User: The target is elongation factor 1-beta from a Heimdallarchaeota archaeon: MSNVLSILKVIPTSPEANREELLAKAKGELSEGLEIEILKYEEEPLFFGLVAMKLFVKTVDSDEGSEVLQTFEQRLIDVEEIDNCEVELQTIIDY

The starting design is an 89-residue minibinder: QNSSRLYDVLRFIANLYRLFVEELAGLSPEEQKRKIIEEYEREVSGIKDPKEKRRLEVFFENILRYFDENPDEFLEELELFGLFAARLQ

This is the structural model for those sequences.
Amino acid sequence: MSNVLSILKVIPTSPEANREELLAKAKGELSEGLEIEILKYEEEPLFFGLVAMKLFVKTVDSDEGSEVLQTFEQRLIDVEEIDNCEVELQTIIDY
Amino acid sequence: QNSSRLYDVLRFIANLYRLFVEELAGLSPEEQKRKIIEEYEREVSGIKDPKEKRRLEVFFENILRYFDENPDEFLEELELFGLFAARLQ
């Protein structure tokens, strides 16, 4: 069974954004009903207190898994406190 | 979404970056700060949406704090912005 590892770079709208709450939302309500797993979380300082959230997510390597990822990305972008979500890197993983 | 919620912020910082490269080197910190404030006032005057004004204001307050606390660190933050902006293209 092959899976896809995707690194999602999520940019909040403000340096004051509560990233802990946004991460909890991503792990909870935003992933609800989706076959997706957040394997790792990193932060990347951008400028003047704005910090990008890097979500390392796993989905099935299939059309369905690709749709799950797209849905998750759209849910992220729909959060008022999020400006942008882009895929920084994708790779196939065997586990 | 068709456009960035940070568009006005990014434009403001891009204008500051250009000013610091082209005009503000060699000026006193007080003159540099006056130019930062002047640029903010110019940008914010063109924004009608209160939410967008507040977003720009938050970044402006942070920019001034970086500038006041450590001008060298402020310049490093402008360079980080330059790298970020280059990747948007």
């Amino acid at each position: 069974m092959s899976n896809v590892l995707s690194i999602l770079k999520v940019i909040p709208t403000s340096p004051e954004a509560n990233r802990e709450e946004l991460l909890a939302k991503a792990k909870g309500e935003l992933s609800e009903g989706l076959e997706i797993e957040i394997l790792k979380y990193e932060e990347e300082p951008l400028f003047f207190g704005l910090v990008a959230m890097k979500l390392f997510v796993k989905t099935v390597d299939s059309d369905e898994g690709s749709e799950v990822l797209q849905t998750f990305e759209q849910r992220l972008i729909d959060v008022e406190e999020i400006d942008n979500c882009e895929v920084e890197l994708q790779t196939i993983i065997d586990y | 979404q068709n456009s960035s919620r940070l568009y006005d912020v990014l434009r403001f910082i891009a204008n500051l970056y250009r000013l610091f490269v082209e005009e503000l080197a060699g000026l006193s910190p007080e003159e540099q700060k006056r130019k930062i404030i002047e640029e903010y006032e110019r940008e914010v005057s063109g924004i009608k949406d209160p939410k967008e004004k507040r977003r720009l204001e938050v970044f402006f307050e942070n920019i001034l704090r970086y500038f006041d606390e450590n001008p060298d660190e402020f310049l490093e933050e402008l360079e980080l912005f330059g790298l970020f902006a280059a990747r948007l293209q």

Where does it sit?

Expert: It covers the target's protruding Phe47 and Phe48, the Thr13–Glu16 loop, and a patch around the acidic Glu80 and Asp83. These structures and all effects on binding are computer predictions, not laboratory measurements. Each mutant is compared with the template, the best design so far. Changed residues are the binder's, and the partners they touch are the target's.

User: Phe74 rests against Phe48, and Phe81 against Phe47. What does Phe74→Trp/Phe81→Tyr do?

Expert: Predicted binding is greatly reduced. Tyr81 keeps Phe47 and hydrogen-bonds to the Leu46 backbone, but Trp74 finds no stable partner, perhaps because its larger ring fits poorly.

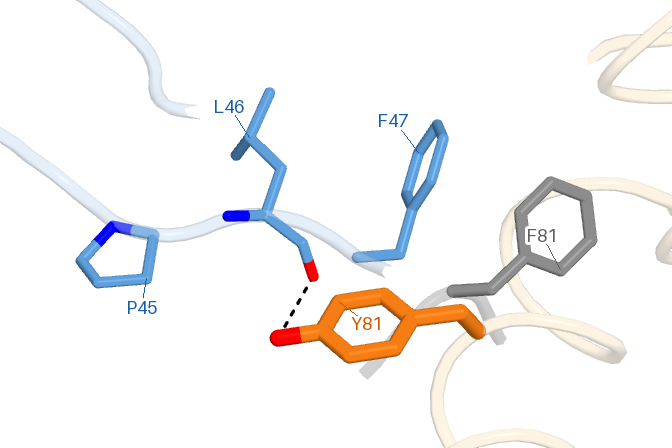
Phe81→Tyr near target Pro45, Leu46 and Phe47, with the old side chain gray, the new one orange and the target blue. The close-ups each come from a single predicted structure, whose polar contacts are dashed; the text counts only contacts that most of the models share.

User: Leu10, Phe59 and Phe84 all contact Phe47. Phe59 also reaches Pro15 and Leu50, and Phe84 reaches Ile11 and Leu46. What about Leu10→Trp/Phe59→Met/Phe84→Leu?

Expert: It ranks far lower, with no reliable predicted placement. Reshaping three neighbors of Phe47 together may spoil its pocket.

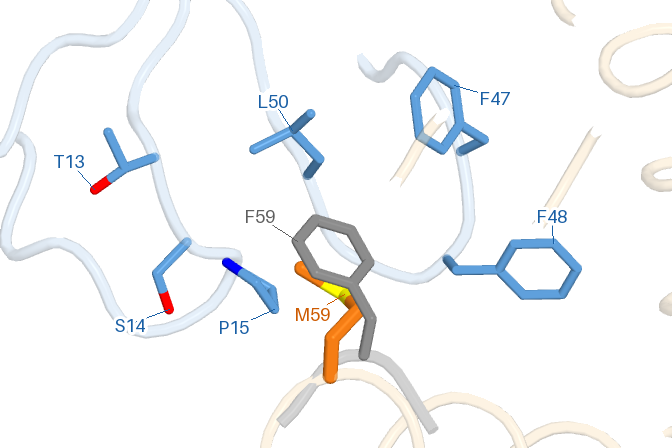
Phe59→Met with target Pro15, Phe47 and Leu50.

User: And Tyr66→Phe/Leu80→Phe? Tyr66 lies against Phe48, while Leu80 grazes Leu46.

Expert: Predicted affinity decreases sharply. Phe66 still meets Phe48, but Phe80 makes no lasting contact. Binder Leu10 and Phe59 leave Phe47, and binder Asn62 loses its hydrogen bond to Phe48, suggesting disturbed packing around both rings.

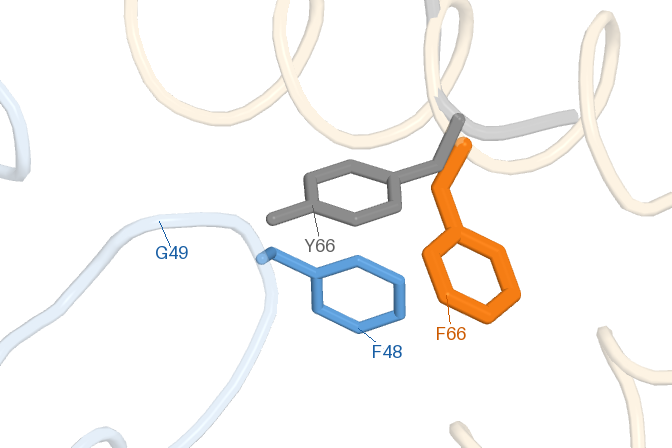
Tyr66→Phe beside target Phe48 and Gly49.

User: Arg5 touches Thr13 and hydrogen-bonds to Asp83 and the backbones of Ile77 and Ile82. How does Arg5→Lys/Leu80→Asn fare?

Expert: Predicted binding is improved, and this becomes the template. Lys5 keeps those contacts, adds a hydrogen bond to the Val79 backbone and leans on Asp83. Asn80 only brushes Leu46 and Phe47. Lysine's compact charged tip may suit the cluster of backbone oxygens, though either change could be responsible.

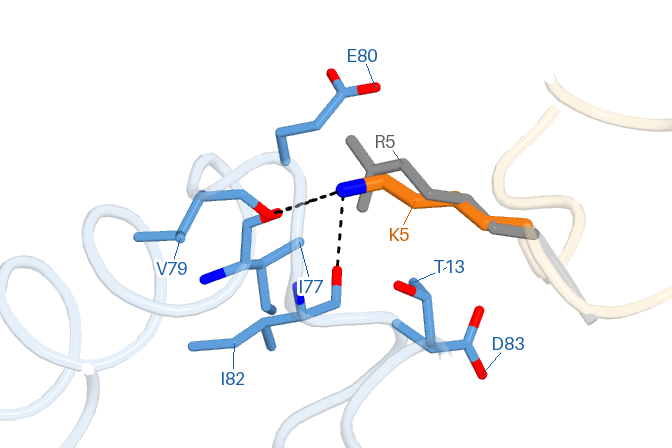
Arg5→Lys among target Thr13, Ile77, Val79, Ile82 and Asp83.

User: Ile63 and Tyr66 both flank Phe48. What happens with Ile63→Pro/Tyr66→Trp?

Expert: This mutant ranks much lower. Pro63 still touches Phe48, Trp66 does not, and binder Asn62 loses its hydrogen bond. Proline probably distorts the binder's third helix.

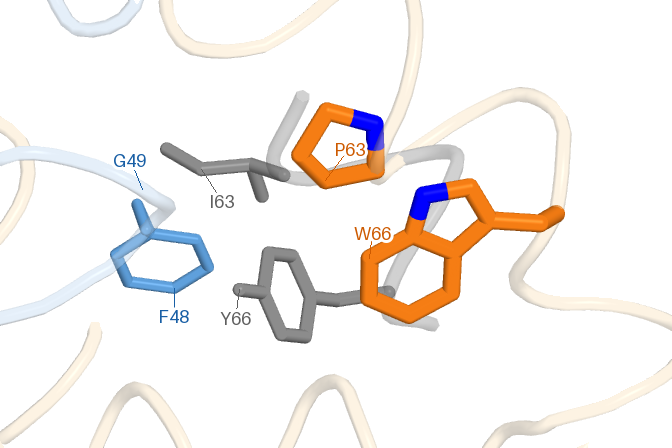
Ile63→Pro/Tyr66→Trp near target Phe48 and Gly49.

User: Leu78 contacts Phe48, Phe81 contacts Phe47, and Arg87 pairs with Glu44 while sitting near the like-charged Lys9. What about Leu78→Ala/Phe81→Leu/Arg87→His?

Expert: Predicted binding is heavily reduced. Leu81 holds Phe47, but Ala78 hardly reaches Phe48 and His87 has no regular partner. Thinner packing and the lost salt bridge may both count.

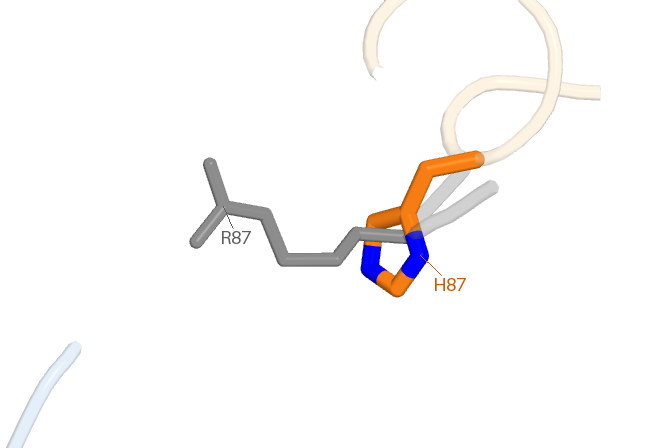
Arg87→His, with no target residue near enough to draw.

User: Lys51 and Arg55 form salt bridges with Glu80, and Arg55 also touches Thr13. And Lys51→Phe/Arg55→Leu?

Expert: Predicted affinity decreases steeply. Phe51 only skims Glu80, and Leu55 only skims Thr13. Neither can pair with a carboxylate, which is the likely cost.

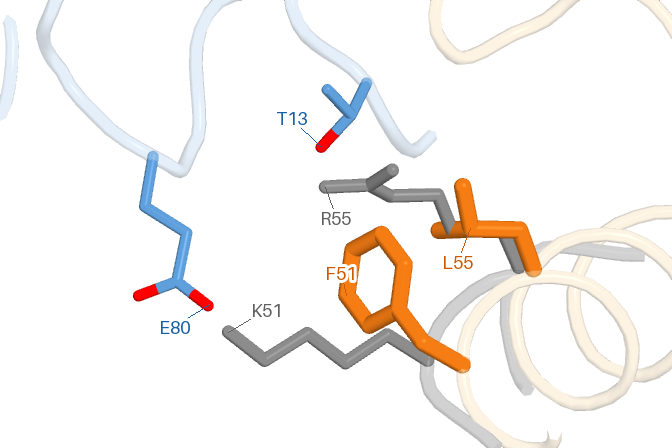
Lys51→Phe/Arg55→Leu by target Thr13 and Glu80.

User: Leu6 nestles against Thr13 and Asp83, with a backbone hydrogen bond to the latter. What does Leu6→Arg/Lys51→Ala/Phe84→Trp give?

Expert: It ranks far lower, and no dependable complex is predicted. It removes a bridge to Glu80 and alters two nonpolar contacts, so the cause is unclear.

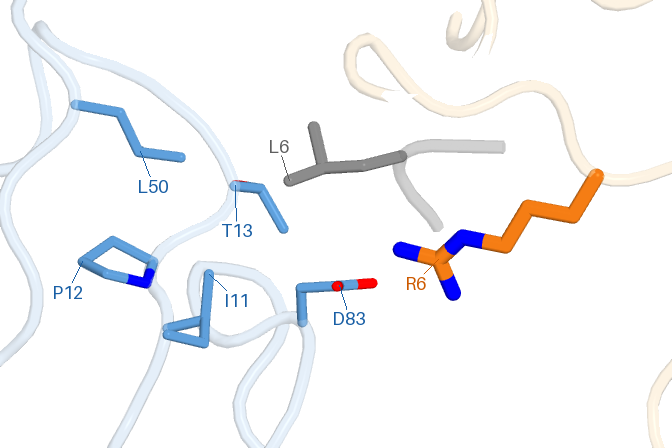
Leu6→Arg with target Thr13 and Asp83.

User: Val58 contacts Pro15 and Glu16. Asn62 and Glu77 hydrogen-bond to the Phe48 backbone, and Glu77 also lies against that residue. What about Val58→Ala/Asn62→Ser/Glu77→Gln?

Expert: Predicted affinity increases, making this the new template. All those contacts survive, and binder Phe59 gains Ser14, although binder Arg87 loses Glu44. Smaller side chains may let the helix settle closer, and neutral glutamine may suit the nonpolar surroundings better than glutamate. No change can be credited alone.

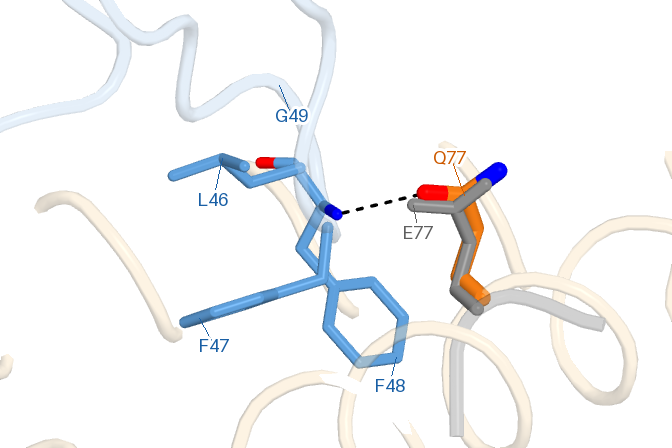
Glu77→Gln beside target Phe47, Phe48 and Gly49.

User: How about Leu6→Gly/Lys51→Glu, at the contacts with Thr13, Asp83 and Glu80?

Expert: Predicted binding is greatly reduced, and the binder shifts. Gly6 loses its partners, Glu51 sits near Glu80, and binder Ser4 lets go of Asp83. A looser loop and charge repulsion are plausible causes.

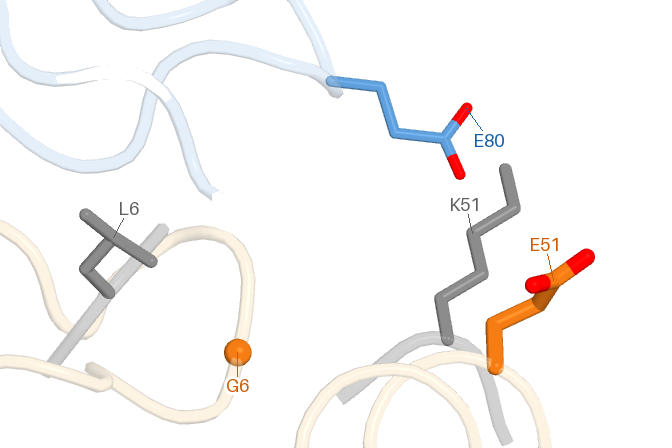
Leu6→Gly/Lys51→Glu with target Glu80.

User: Ala58 sits against Pro15 and Glu16, and Phe81 against Phe47. What comes of Ala58→Arg/Phe81→Met?

Expert: The mutant ranks much lower. Met81 retains Phe47, while Arg58 touches Glu16 but loses Pro15. Arginine may be too bulky beside this loop.

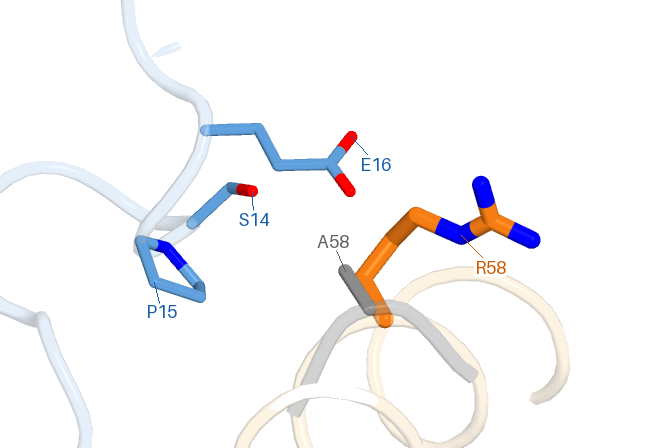
Ala58→Arg near target Ser14, Pro15 and Glu16.

User: And Ile63→Met/Tyr66→Phe, both bordering Phe48?

Expert: There is a large decrease in predicted affinity. Both still touch Phe48, and binder Lys5 loses a hydrogen bond to the Glu80 backbone. The contacts do not explain so big a drop.

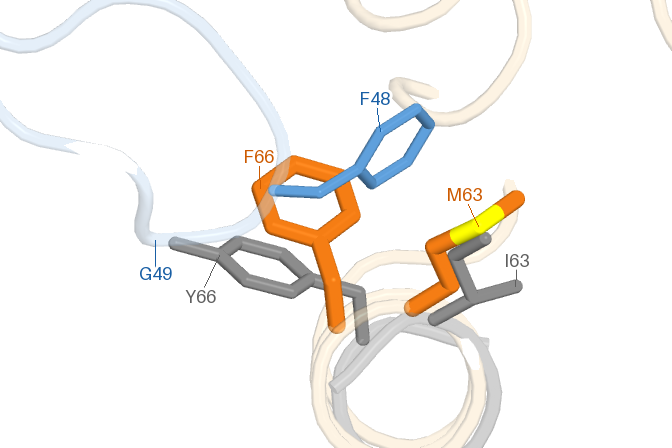
Ile63→Met/Tyr66→Phe beside target Phe48 and Gly49.

User: Lys5 now hydrogen-bonds to the backbones of Val79, Glu80 and Ile82, and Phe84 spans Ile11, Leu46 and Phe47. What about Lys5→Ala/Phe84→Ile?

Expert: It ranks far lower. Ala5 keeps only its backbone bond to Asp83, and Ile84 reaches only Phe47. Both seem too short to replace what is lost.

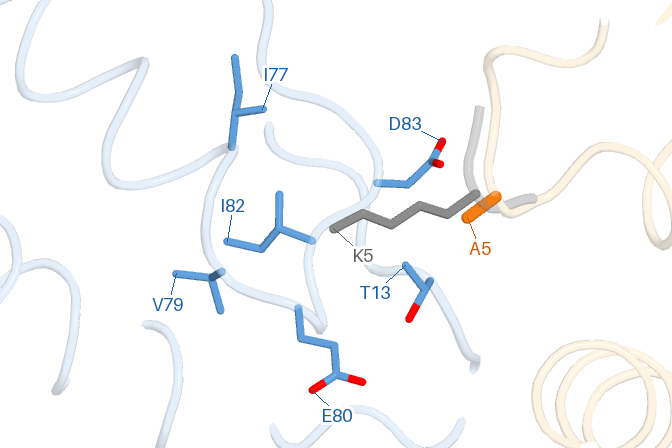
Lys5→Ala among target Val79, Glu80, Ile82 and Asp83.

User: Phe59 covers Ser14, Pro15, Phe47 and Leu50, while Glu61 lies near the like-charged Glu16. How does Phe59→Gln/Glu61→Asp/Phe84→Tyr do?

Expert: Predicted binding is severely reduced, with no trustworthy placement. Polar groups at two largely nonpolar contacts may be costly to bury.

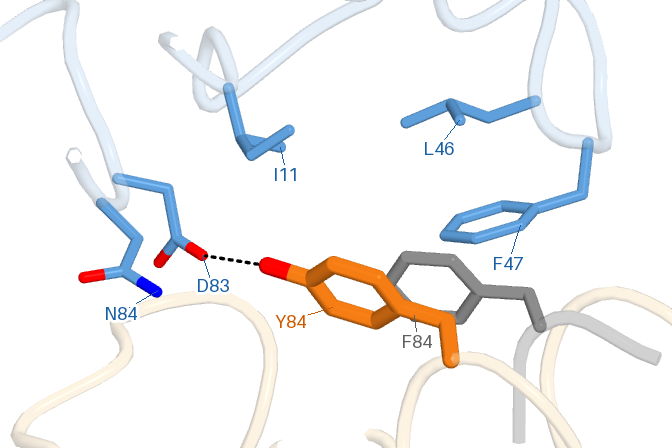
Phe84→Tyr with target Ile11, Leu46 and Phe47.

User: Gln77 touches Phe48 and hydrogen-bonds to its backbone. What about Phe59→Gly/Gln77→Met?

Expert: This ranks much lower, and the predicted position is uncertain. Glycine probably leaves a cavity and weakens the helix, while methionine cannot replace the amide's hydrogen bond.

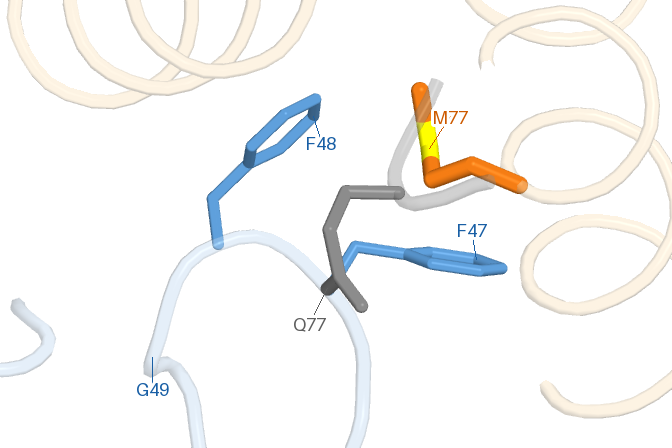
Gln77→Met near target Phe47, Phe48 and Gly49.

User: And Phe59→Met/Tyr66→His, where the old rings meet Phe47 and Phe48 respectively?

Expert: Predicted binding is essentially unchanged, so the template stays. Met59 contacts Pro15, Phe47 and Phe48, and His66 keeps Phe48. Methionine seems an adequate nonpolar filler, which casts suspicion on the changes at 10 and 84 in the earlier Met59 mutant.

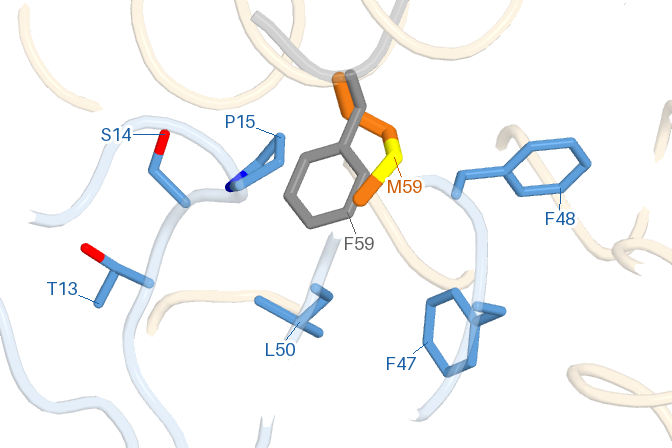
Phe59→Met with target Pro15, Phe47 and Phe48.

User: What does Tyr66→Leu/Phe81→Val do to the contacts with Phe48 and Phe47?

Expert: It ranks about level, and the template is kept. Leu66 touches Phe48, and Val81 touches both rings. Neither position appears to require an aromatic side chain.

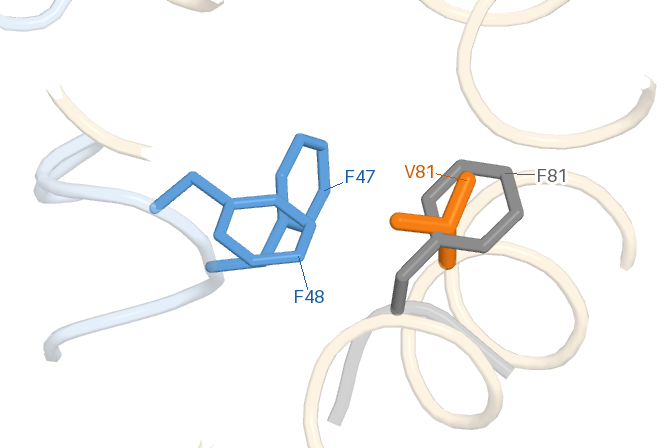
Phe81→Val beside target Phe47 and Phe48.

User: Ala58 adjoins Pro15 and Glu16, while Ile63 and Phe74 contact Phe48. What about Ala58→Leu/Ile63→Arg/Phe74→Leu?

Expert: Predicted affinity decreases greatly. Arg63 touches Pro15 and Phe48 and forms a salt bridge with Glu16, but Leu58 and Leu74 lose hold of the target. The new bridge apparently cannot offset the disrupted packing.

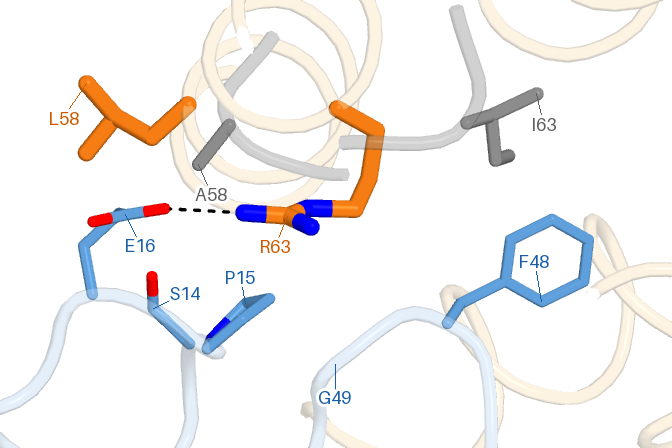
Ala58→Leu/Ile63→Arg near target Pro15, Glu16 and Phe48.

User: Leu10 now just grazes Phe47, Glu61 is near Glu16, and Phe81 rests on Phe47. How does Leu10→Val/Glu61→Asp/Phe81→Val compare?

Expert: It ranks far lower. Val10 still grazes Phe47, Asp61 has no partner, and Val81 meets both rings. Binder Ile13 loses Phe47 and Phe48, and binder Arg55 loses Glu80. Since Val81 is tolerated alongside Leu66, the other changes or the combination are likelier causes.

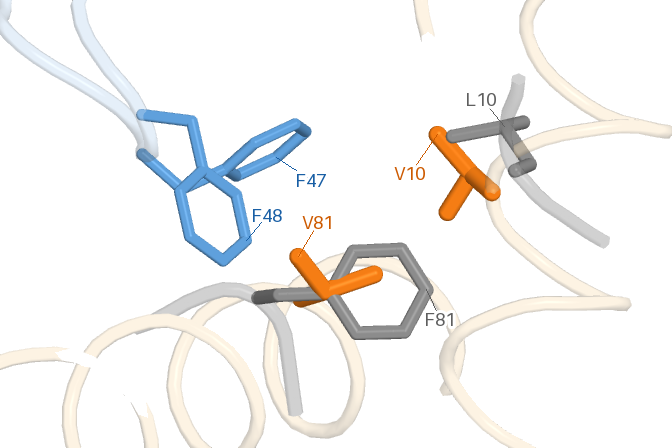
Leu10→Val/Phe81→Val beside target Phe47 and Phe48.

User: Which design is best overall?

Expert: The one carrying Arg5→Lys/Val58→Ala/Asn62→Ser/Glu77→Gln/Leu80→Asn, which ranks higher than the start and has a confidently predicted interface: QNSSKLYDVLRFIANLYRLFVEELAGLSPEEQKRKIIEEYEREVSGIKDPKEKRRLEAFFESILRYFDENPDEFLEQLENFGLFAARLQ

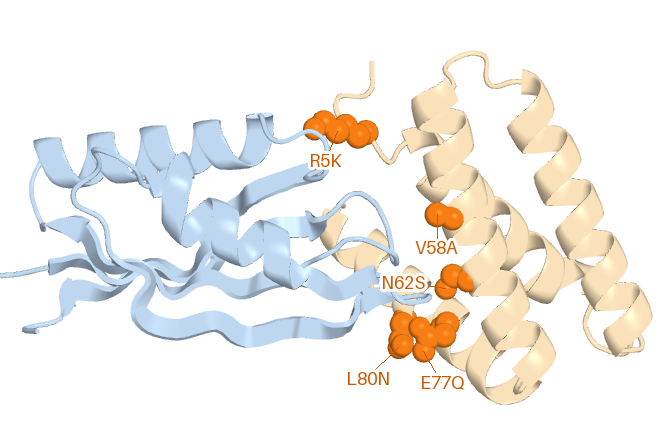
The final complex, with the target pale blue, the binder pale orange and side chains that differ from the start as orange spheres.

User: What does this target want from a binder?

Expert: The predictions favor a nonpolar cradle for target Phe47 and Phe48, built from binder Ile13, Phe59, Ile63, Tyr66, Phe74, Leu78, Phe81 and Phe84. In particular pairings, Met59, His66, Leu66 and Val81 are tolerated. Binder Ser62 and Gln77 supply neutral hydrogen-bonding groups to the Phe48 backbone, and a small residue at 58 suits target Pro15.

At the acidic patch, they favor binder Lys5 against the backbone oxygens, Ser4 and Leu6 at target Asp83, and positive side chains at 51 and 55 facing target Glu80.

They disfavor removing those charges, adding bulk at 58, putting glycine or glutamine at 59, and replacing Leu6, Ile63, Phe74 or Phe84. Every mutant combines several changes, so these single-position preferences remain inferences.